The target is an antibiotic biosynthesis monooxygenase from Gammaproteobacteria.

Target sequence: MIKVLIERQIAEGLAHYYDCTIRRVIHSVNEAPGCLGGESLKETGNSHRRIILSKWDRLVDWQAWYASDERRRVLTEIGPLLESSERITILEAMH

Starting nanobody binder, numbered sequentially along the chain: QVQLVESGGGPVEAGGSLRLSCAASGRTFRRLNVAWFRQAPGKEREFLSVLSSDGIIVSIADSVKGRFTMSRDPAKITVYLQMNGLKPEDTAVYYCAAFSWRDDDSTQTNIISKDWGQGTQVTVSS

In silico complex, binder last:
Amino acid sequence: MIKVLIERQIAEGLAHYYDCTIRRVIHSVNEAPGCLGGESLKETGNSHRRIILSKWDRLVDWQAWYASDERRRVLTEIGPLLESSERITILEAMH
Amino acid sequence: QVQLVESGGGPVEAGGSLRLSCAASGRTFRRLNVAWFRQAPGKEREFLSVLSSDGIIVSIADSVKGRFTMSRDPAKITVYLQMNGLKPEDTAVYYCAAFSWRDDDSTQTNIISKDWGQGTQVTVSS
């Protein structure tokens, strides 16, 4: 089991459109093979920063999602709304 | 880096139409997704629409749905925003942005390359 941390900074004035888009597409990610669930979080004190923490059965399941056309379509919708590139960190439990 | 030029703005009466253009200097938009935004004085920037590199309108804001649409010429060197049924609240500076997701050998890298135009003023009189 692995966890994937995604950090995004939304451009000024566009947080509403980002949140609406994520709400619509999150079902596709949750149905991806090997996805065990996730949550979308906002940073306290930073209204335009979003954190996604997801769980995956295996690293190869995340890699398949990362390379998928479905993910590419999602990023085309949200890309205009981001201030900068997202940061992705792949994590595993210590035990 | 892509240099973007918006054009086609100007004064128009309520109910009228305008077509805005977004052109890249020296290169085509062939591999780029293009988005339109607007910003009125004293207001936050508003997202309007995204056209994918394949010519599909991926997203359009509810505030302009049914009135605004995007298209791309066959040579993919110009992207248009067609605006119909214009209202005074559509008065703003309109911006285009071209962007792509860079797909490199690293599966953990995801880079947005985004270039902005200078803007074109649209003024809708009542």

All structures and binding effects described here are computed predictions, and none has been measured.

Does N33->K make this nanobody a better predicted binder? No, a far worse one. The binder's N33, in CDR1, rests against T76 on a target helix, and with lysine the model finds no reliable way to dock the pair. A long, positively charged side chain may be hard to fit beside a helix that already carries several arginines. The starting nanobody remains the best design so far.

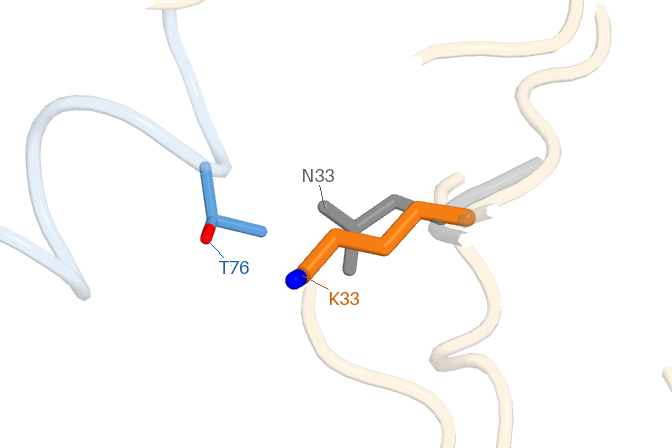
N33->K beside the target's T76, with the old side chain in gray, the new one in orange and target residues in blue. In every panel, a dashed line is a polar contact in that particular model; the text goes by what most predictions agree on, which may be fewer bonds.

Is the W101->L variant predicted to bind more strongly than the best design so far? Yes, more strongly. In CDR3, the binder's tryptophan lies against the target's L75 and G79 and hydrogen bonds to the L75 backbone. Leucine gives up that bond, keeps the contact with L75 and reaches the target's R72. A smaller, nonpolar side chain may settle more easily against this helix. The swap is carried forward.

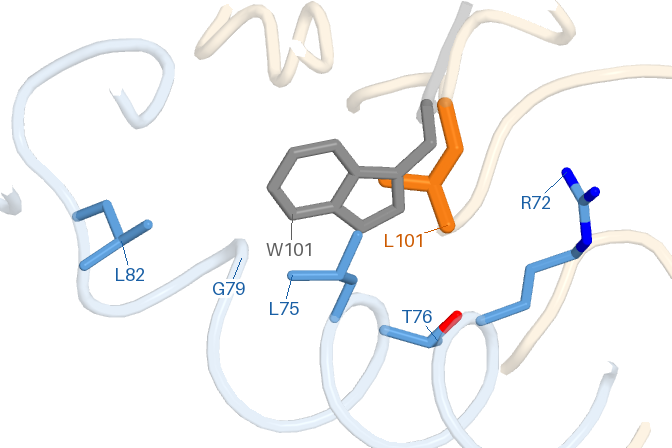
W101->L with the target's R72, L75, T76, G79 and L82.

What is the verdict on F99->V with S106->K: a help, a hindrance, or neither for predicted binding? A large hindrance. Both positions are in CDR3, where the binder's F99 covers the target's T76, G79 and P80, and S106 makes a backbone hydrogen bond to the target's Y66. The variant has no dependable modelled pose. Valine probably leaves too much of the helix uncovered, but the added lysine could also be responsible. Neither swap is kept.

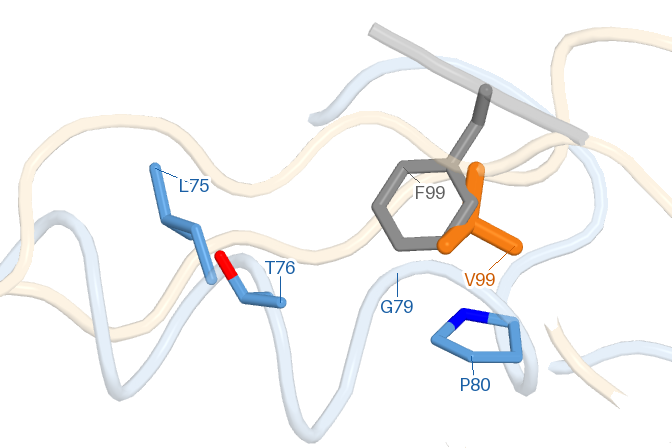
F99->V near the target's L75, T76, G79 and P80, with the variant laid onto the earlier design's pose.

Do S52->V and D103->G push the predicted affinity up or down? Down, a long way. The binder's S52, in CDR2, only grazes the target's T76, while D103, in CDR3, forms a salt bridge with the target's R72. After the swaps, the binder cannot be placed with confidence. Glycine removes the charge and may loosen the loop, though this round cannot separate its effect from the valine's. Both are dropped.

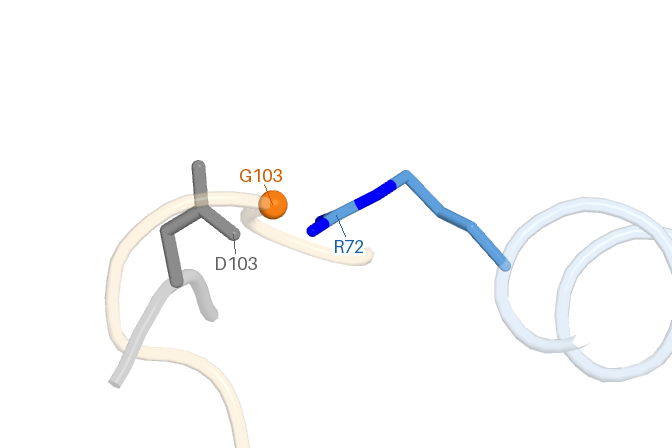
D103->G near the target's R72, with the variant laid onto the earlier design's pose.

What is the predicted consequence of V58->L with T107->K? Decline, and a steep one. The binder's V58, in CDR2, sits against the target's T76 and E77, and T107, in CDR3, brushes I88 and I90 on a target strand. No convincing complex emerges for the variant. Leucine may crowd the helix, or lysine may suit the nonpolar strand residues poorly. The pair is set aside.

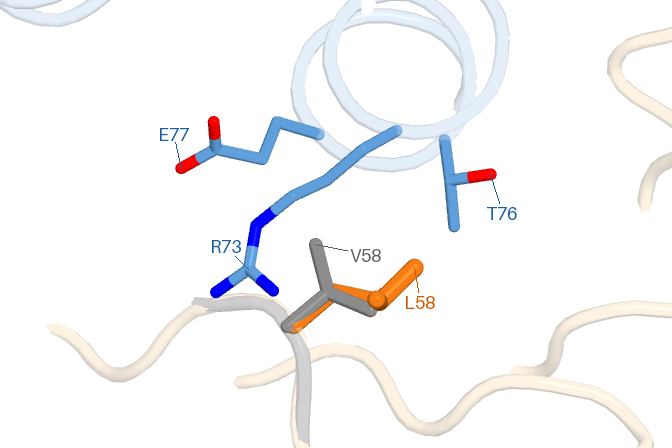
V58->L near the target's R73, T76 and E77, with the variant laid onto the earlier design's pose.

Would L101->S be expected to bind any differently from the best design so far? Yes, more weakly. The binder's leucine lies against the target's R72 and L75. Serine still touches L75 and gains contact and a hydrogen bond with the target's T76, but it no longer reaches R72. The new bond apparently does not make up for the lost nonpolar surface, so leucine stays.

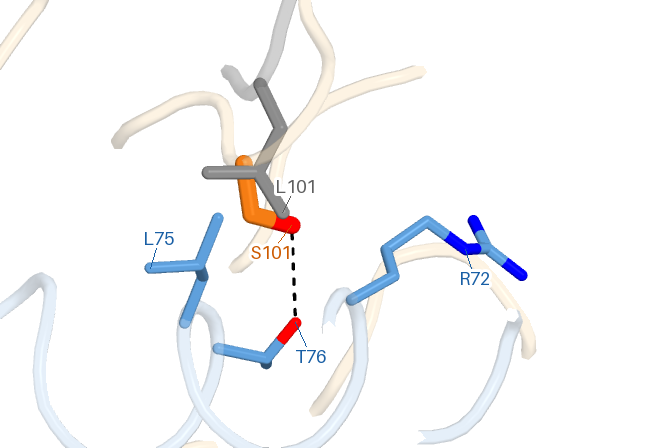
L101->S with the target's R72, L75 and T76.

Do S52->D and Q108->E make a better binder in the model? No, it is about the same. At the binder's position 52, aspartate skims the target's T76 just as serine does. In CDR3, Q108 has a backbone hydrogen bond to the target's Y66, which becomes simple contact with glutamate. Elsewhere, the binder's I111 and K114 gain contact with the target's L82 and P80, respectively, while its N33 leaves T76. The extra negative charge seems tolerated but unrewarded, and is not kept.

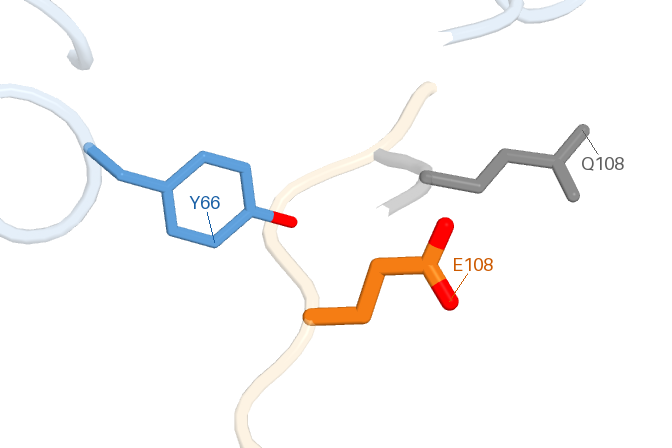
Q108->E beside the target's Y66, with the old binder laid onto the new pose.

Is the A35->L variant a stronger predicted binder than the best design so far? No, much weaker. The binder's A35, in CDR1, lies directly against the target's P80, and with leucine the docking becomes unreliable. Both side chains are nonpolar, so size is the likely problem: alanine appears to leave room for the proline ring that leucine would take up. Alanine stays.

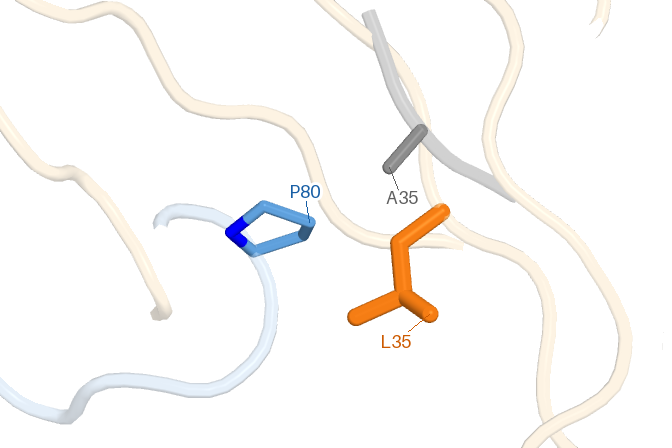
A35->L beside the target's P80.

Are L101->Y and Q108->N together a help, a hindrance, or neither for modelled binding? A hindrance. At the binder's position 101, tyrosine keeps the target's L75 but loses R72. At 108, asparagine trades the backbone hydrogen bond to the target's Y66 for a glancing touch. The binder's S59 gains contact with the target's E77, and its D103 with Y66, evidently without compensating. A ring may fit less well than leucine at 101, though that swap is not isolated here. Neither is retained.

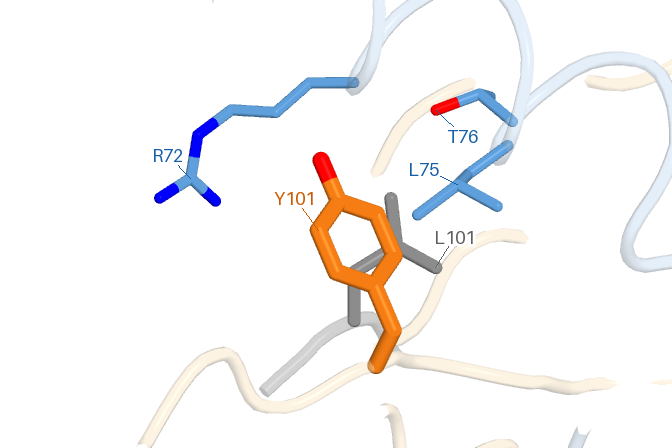
L101->Y with the target's R72, L75 and T76.

Which way does I111->N move the predicted affinity? Neither way, it seems. The binder's I111, in CDR3, makes only slight contact with S85 in a target loop, and asparagine has no lasting contact at all. Elsewhere, the binder's S59 meets the target's E77. Position 111 probably lies too far toward the edge for this change in polarity to matter, and the best design so far stands.

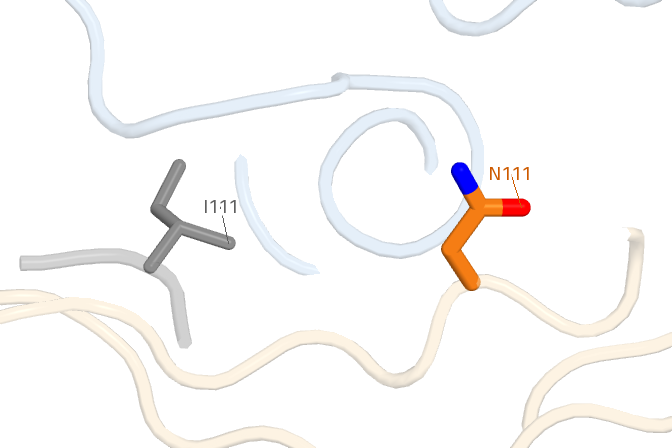
I111->N, with the old binder laid onto the new pose and no target residue close enough to be drawn.

What verdict sums up the predicted effect of V50->S with V58->I? Decline, by a wide margin. Both positions are in the binder's CDR2. V50 presses against the target's P80, whereas serine only grazes T76, and isoleucine at 58 contacts the target's R73 and T76 instead of T76 and E77.

The binder's F37 gains the target's L81 and its D103 forms a salt bridge with R71, but its framework residue F47 loses P80 and L81, and its N33 loses T76. Disrupted nonpolar packing around P80 is a plausible cause, although either swap could bring it about. Both valines stay.

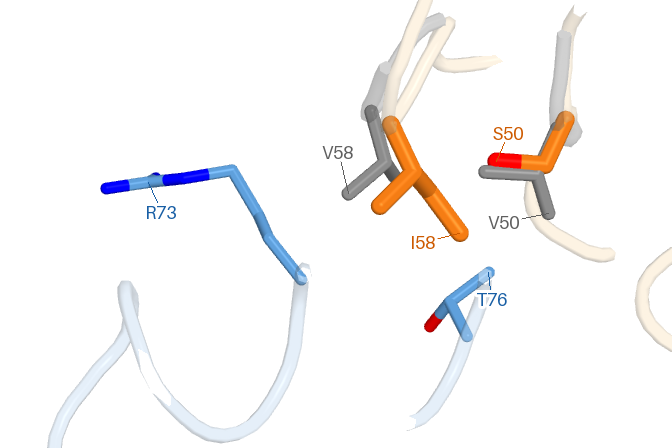
V58->I and V50->S near the target's R73 and T76, with the old binder laid onto the new pose.

Would L101->V with T109->V change predicted binding relative to the best design so far? No, hardly at all. Valine at the binder's position 101 keeps the target's R72 and L75, adds T76 and makes a backbone hydrogen bond to R72. At 109, also in CDR3, valine keeps L75 but exchanges threonine's hydrogen bond with the target's R71 for a backbone bond to S85. The binder's N33 loses the target's T76. Gains and losses seem to balance, and the swaps are not adopted.

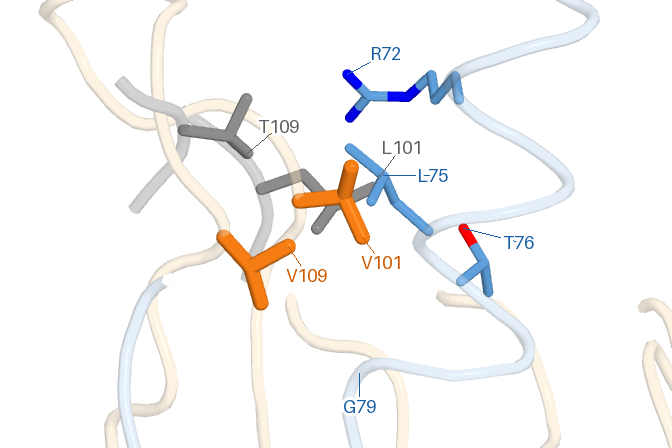
T109->V and L101->V near the target's R72, L75, T76 and G79, with the old binder laid onto the new pose.

Do L101->I and I112->L improve the binder's predicted affinity? Yes, they do. Isoleucine at the binder's position 101 holds on to the target's L75, though it no longer lies against R72. Further along CDR3, I112 scarcely reaches the target's S85, whereas leucine nestles against L82, S84 and S85 and makes a backbone hydrogen bond to S85.

The binder's D103 also gains contact with the target's Y66 and a salt bridge with R71, and its Q108 reaches I90. The loop as a whole may be better seated, so neither swap can take sole credit. Both are carried forward.

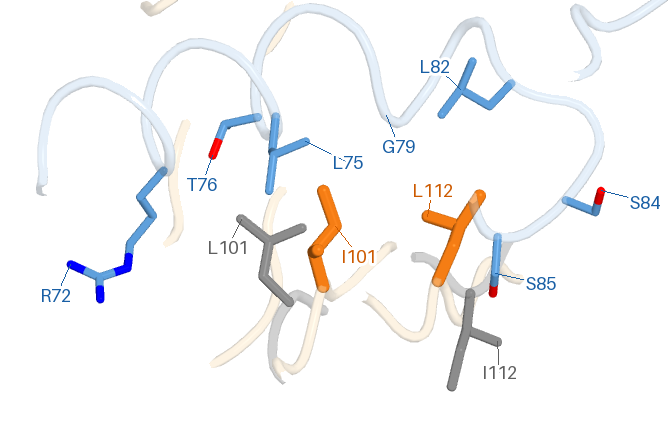
I112->L and L101->I with the target's R72, L75, T76, G79, L82, S84 and S85.

Is the variant with S59->Y and F99->Y computed to be stronger than the best design so far? Yes, stronger. In the binder's CDR2, S59 only brushes the target's E77, while tyrosine lies against it. At 99, tyrosine preserves the ring's contacts with the target's T76, G79 and P80 and adds a hydrogen bond to the T76 backbone.

In the binder's framework, R45 gains contact with the target's L14 and F47 makes a backbone hydrogen bond to Y17, while V50 in CDR2 loses P80. Adding a polar anchor while keeping the ring could explain the gain, as could the broader contact at 59. Both tyrosines are kept.

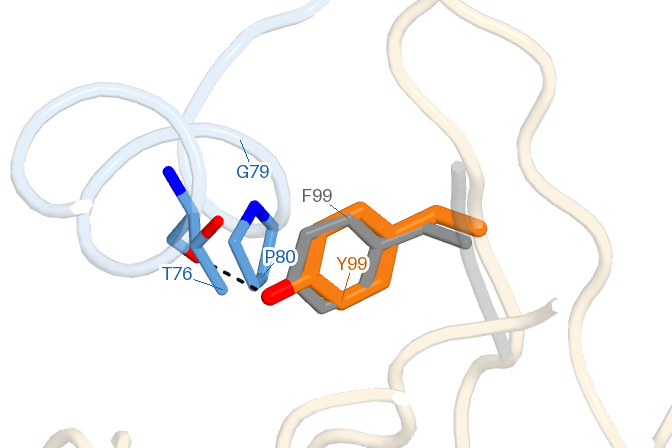
F99->Y with the target's T76, G79 and P80.

How should I101->W with N110->L be judged for predicted binding: help, hindrance, or neither? Neither, really. Tryptophan at the binder's position 101 covers the target's L75, G79 and L82, and bonds to the L75 backbone in place of isoleucine's backbone bond to R72. In CDR3, N110 hydrogen bonds to the target's R71 and touches E86, whereas leucine contacts Y66 instead. The binder's D103 loses Y66 and its salt bridges to R71 and R72. Broader nonpolar contact may offset these polar losses, so a large ring at 101 is not always costly. The pair is not kept.

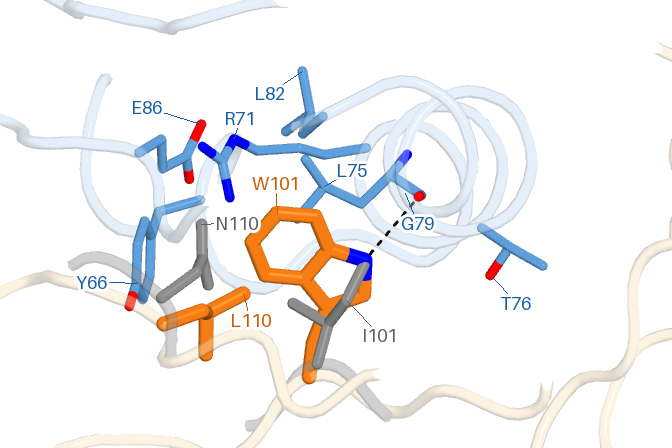
I101->W and N110->L with the target's Y66, R71, L75, T76, G79, L82 and E86.

Does Q108->N alone send the modelled affinity up or down? In neither direction. The binder's Q108 now hydrogen bonds to the target's W62 and touches I90, and the shorter asparagine keeps only the I90 contact. That bond therefore seems to contribute little. The result also suggests that tyrosine at 101 caused the earlier decline with this swap, although the surrounding design has since changed. Glutamine stays.

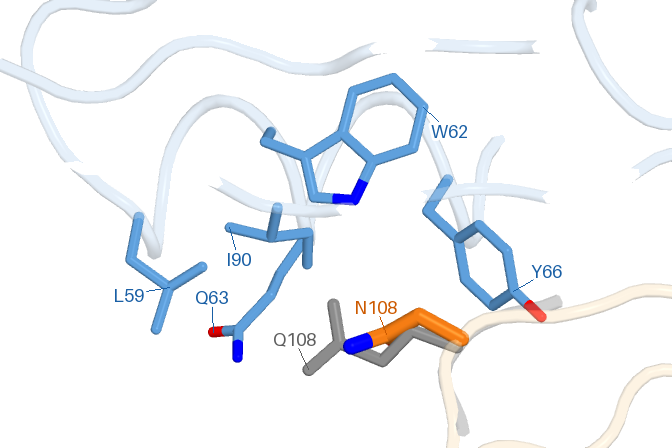
Q108->N with the target's L59, W62, Q63, Y66 and I90.

What effect are T109->E and I111->N predicted to have? None. The binder's position 109 bonds to the target's Y66 through its backbone, which glutamate does as readily as threonine, and position 111 stays at the fringe of the target's S85. The binder's D104 gains a backbone hydrogen bond to Y66, its Q108 touches the same residue, and its N110 hydrogen bonds to the target's E86. These added contacts bring no clear predicted benefit, and the swaps are left out.

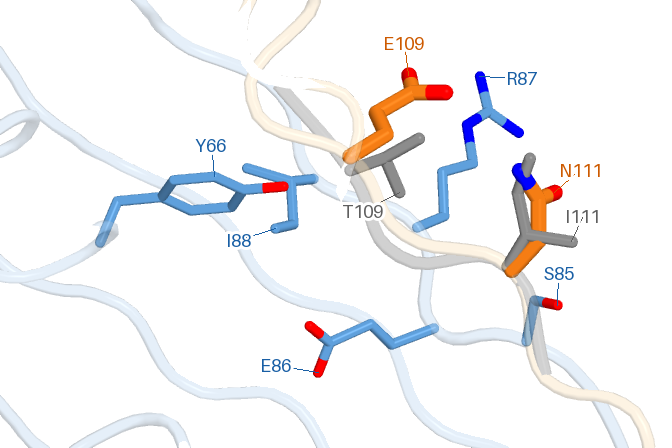
T109->E and I111->N with the target's Y66, S85, E86, R87 and I88.

Would I111->R with L112->P be expected to bind differently from the best design so far? Yes, more weakly. Arginine at the binder's position 111 just grazes the target's L82 instead of S85. Proline at 112 loses leucine's contacts with the target's L82, S84 and S85, including the backbone hydrogen bond.

The whole pose shifts: the binder's R45 loses the target's L14 and its bond to the E12 backbone, and its D103 leaves Y66. Proline restricts the backbone and has no amide hydrogen to donate, so it may distort the loop, though arginine could contribute. Both are discarded.

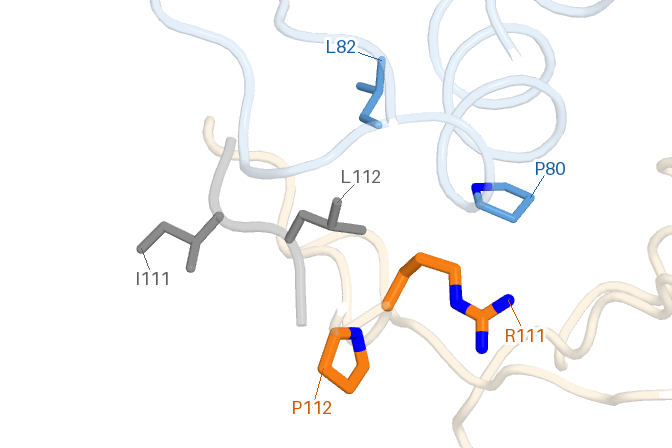
L112->P and I111->R near the target's P80 and L82, with the old binder laid onto the new pose.

Does L112->V make a better predicted binder? No, it is essentially no different. Valine at the binder's position 112 also loses steady contact with the target's L82, S84 and S85. However, the binder's D104 gains a backbone hydrogen bond to the target's Y66, and its T109 bonds with E86, backbone to backbone. CDR3 seems able to compensate, which suggests that the previous round's decline involves more than losing leucine's contacts. Leucine is retained.

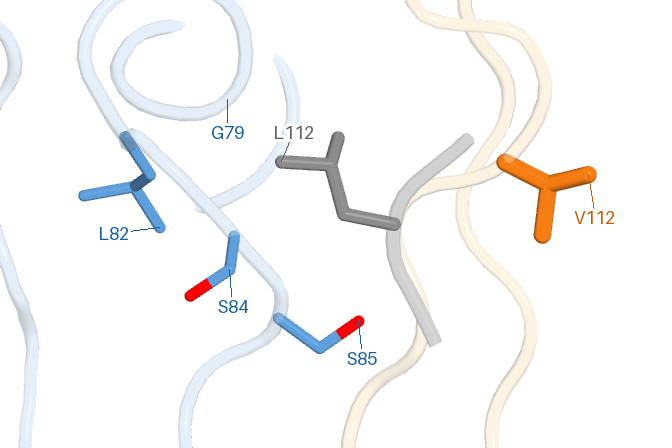
L112->V with the target's G79, L82, S84 and S85.

Which design is best overall? The one carrying S59->Y, F99->Y, W101->I and I112->L. It is predicted to bind far better than the starting nanobody, and its interface is modelled with confidence.

Final sequence: QVQLVESGGGPVEAGGSLRLSCAASGRTFRRLNVAWFRQAPGKEREFLSVLSSDGIIVYIADSVKGRFTMSRDPAKITVYLQMNGLKPEDTAVYYCAAYSIRDDDSTQTNILSKDWGQGTQVTVSS

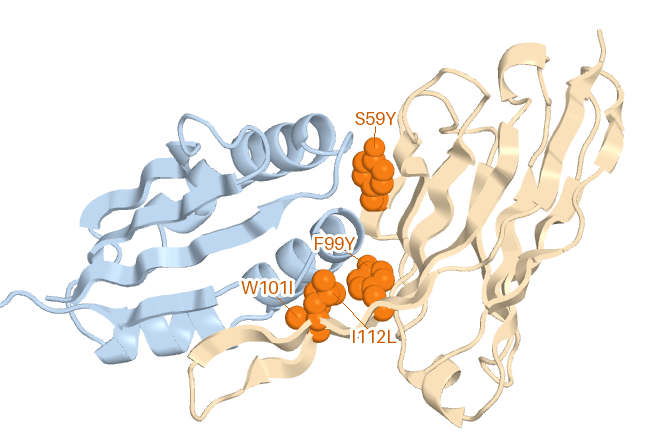
The whole final complex, with the target in pale blue, the binder in pale orange and the side chains that differ from the start as orange spheres.

What does this target want from a binder? The predictions favor a close fit around its helical stretch from R71 to L81, especially T76 and P80. On the binder, that means a small alanine at 35, asparagine at 33 and valine at 58, with the framework rings F37 and F47 against the target's P80. They also favor tyrosine at both 59 and 99, tested only as a pair, and a medium-sized nonpolar side chain at 101 against the target's L75.

Around that core, the binder's D103 pairs with the target's R71 and R72, and its L112 lies along the loop from L82 to S85, though other contacts can apparently stand in for either. The binder's R45 and K114 hydrogen bond to the target's backbone but are untested. Its positions 108, 109 and 111 accept several substitutions without predicted gain.

The predictions argue most clearly against lysine at the binder's position 33, leucine at 35 and serine at 101. With less certainty, since these swaps come in pairs, they discourage shrinking 50, 99 or 103, enlarging 58, adding lysine at 106 or 107, and placing proline at 112.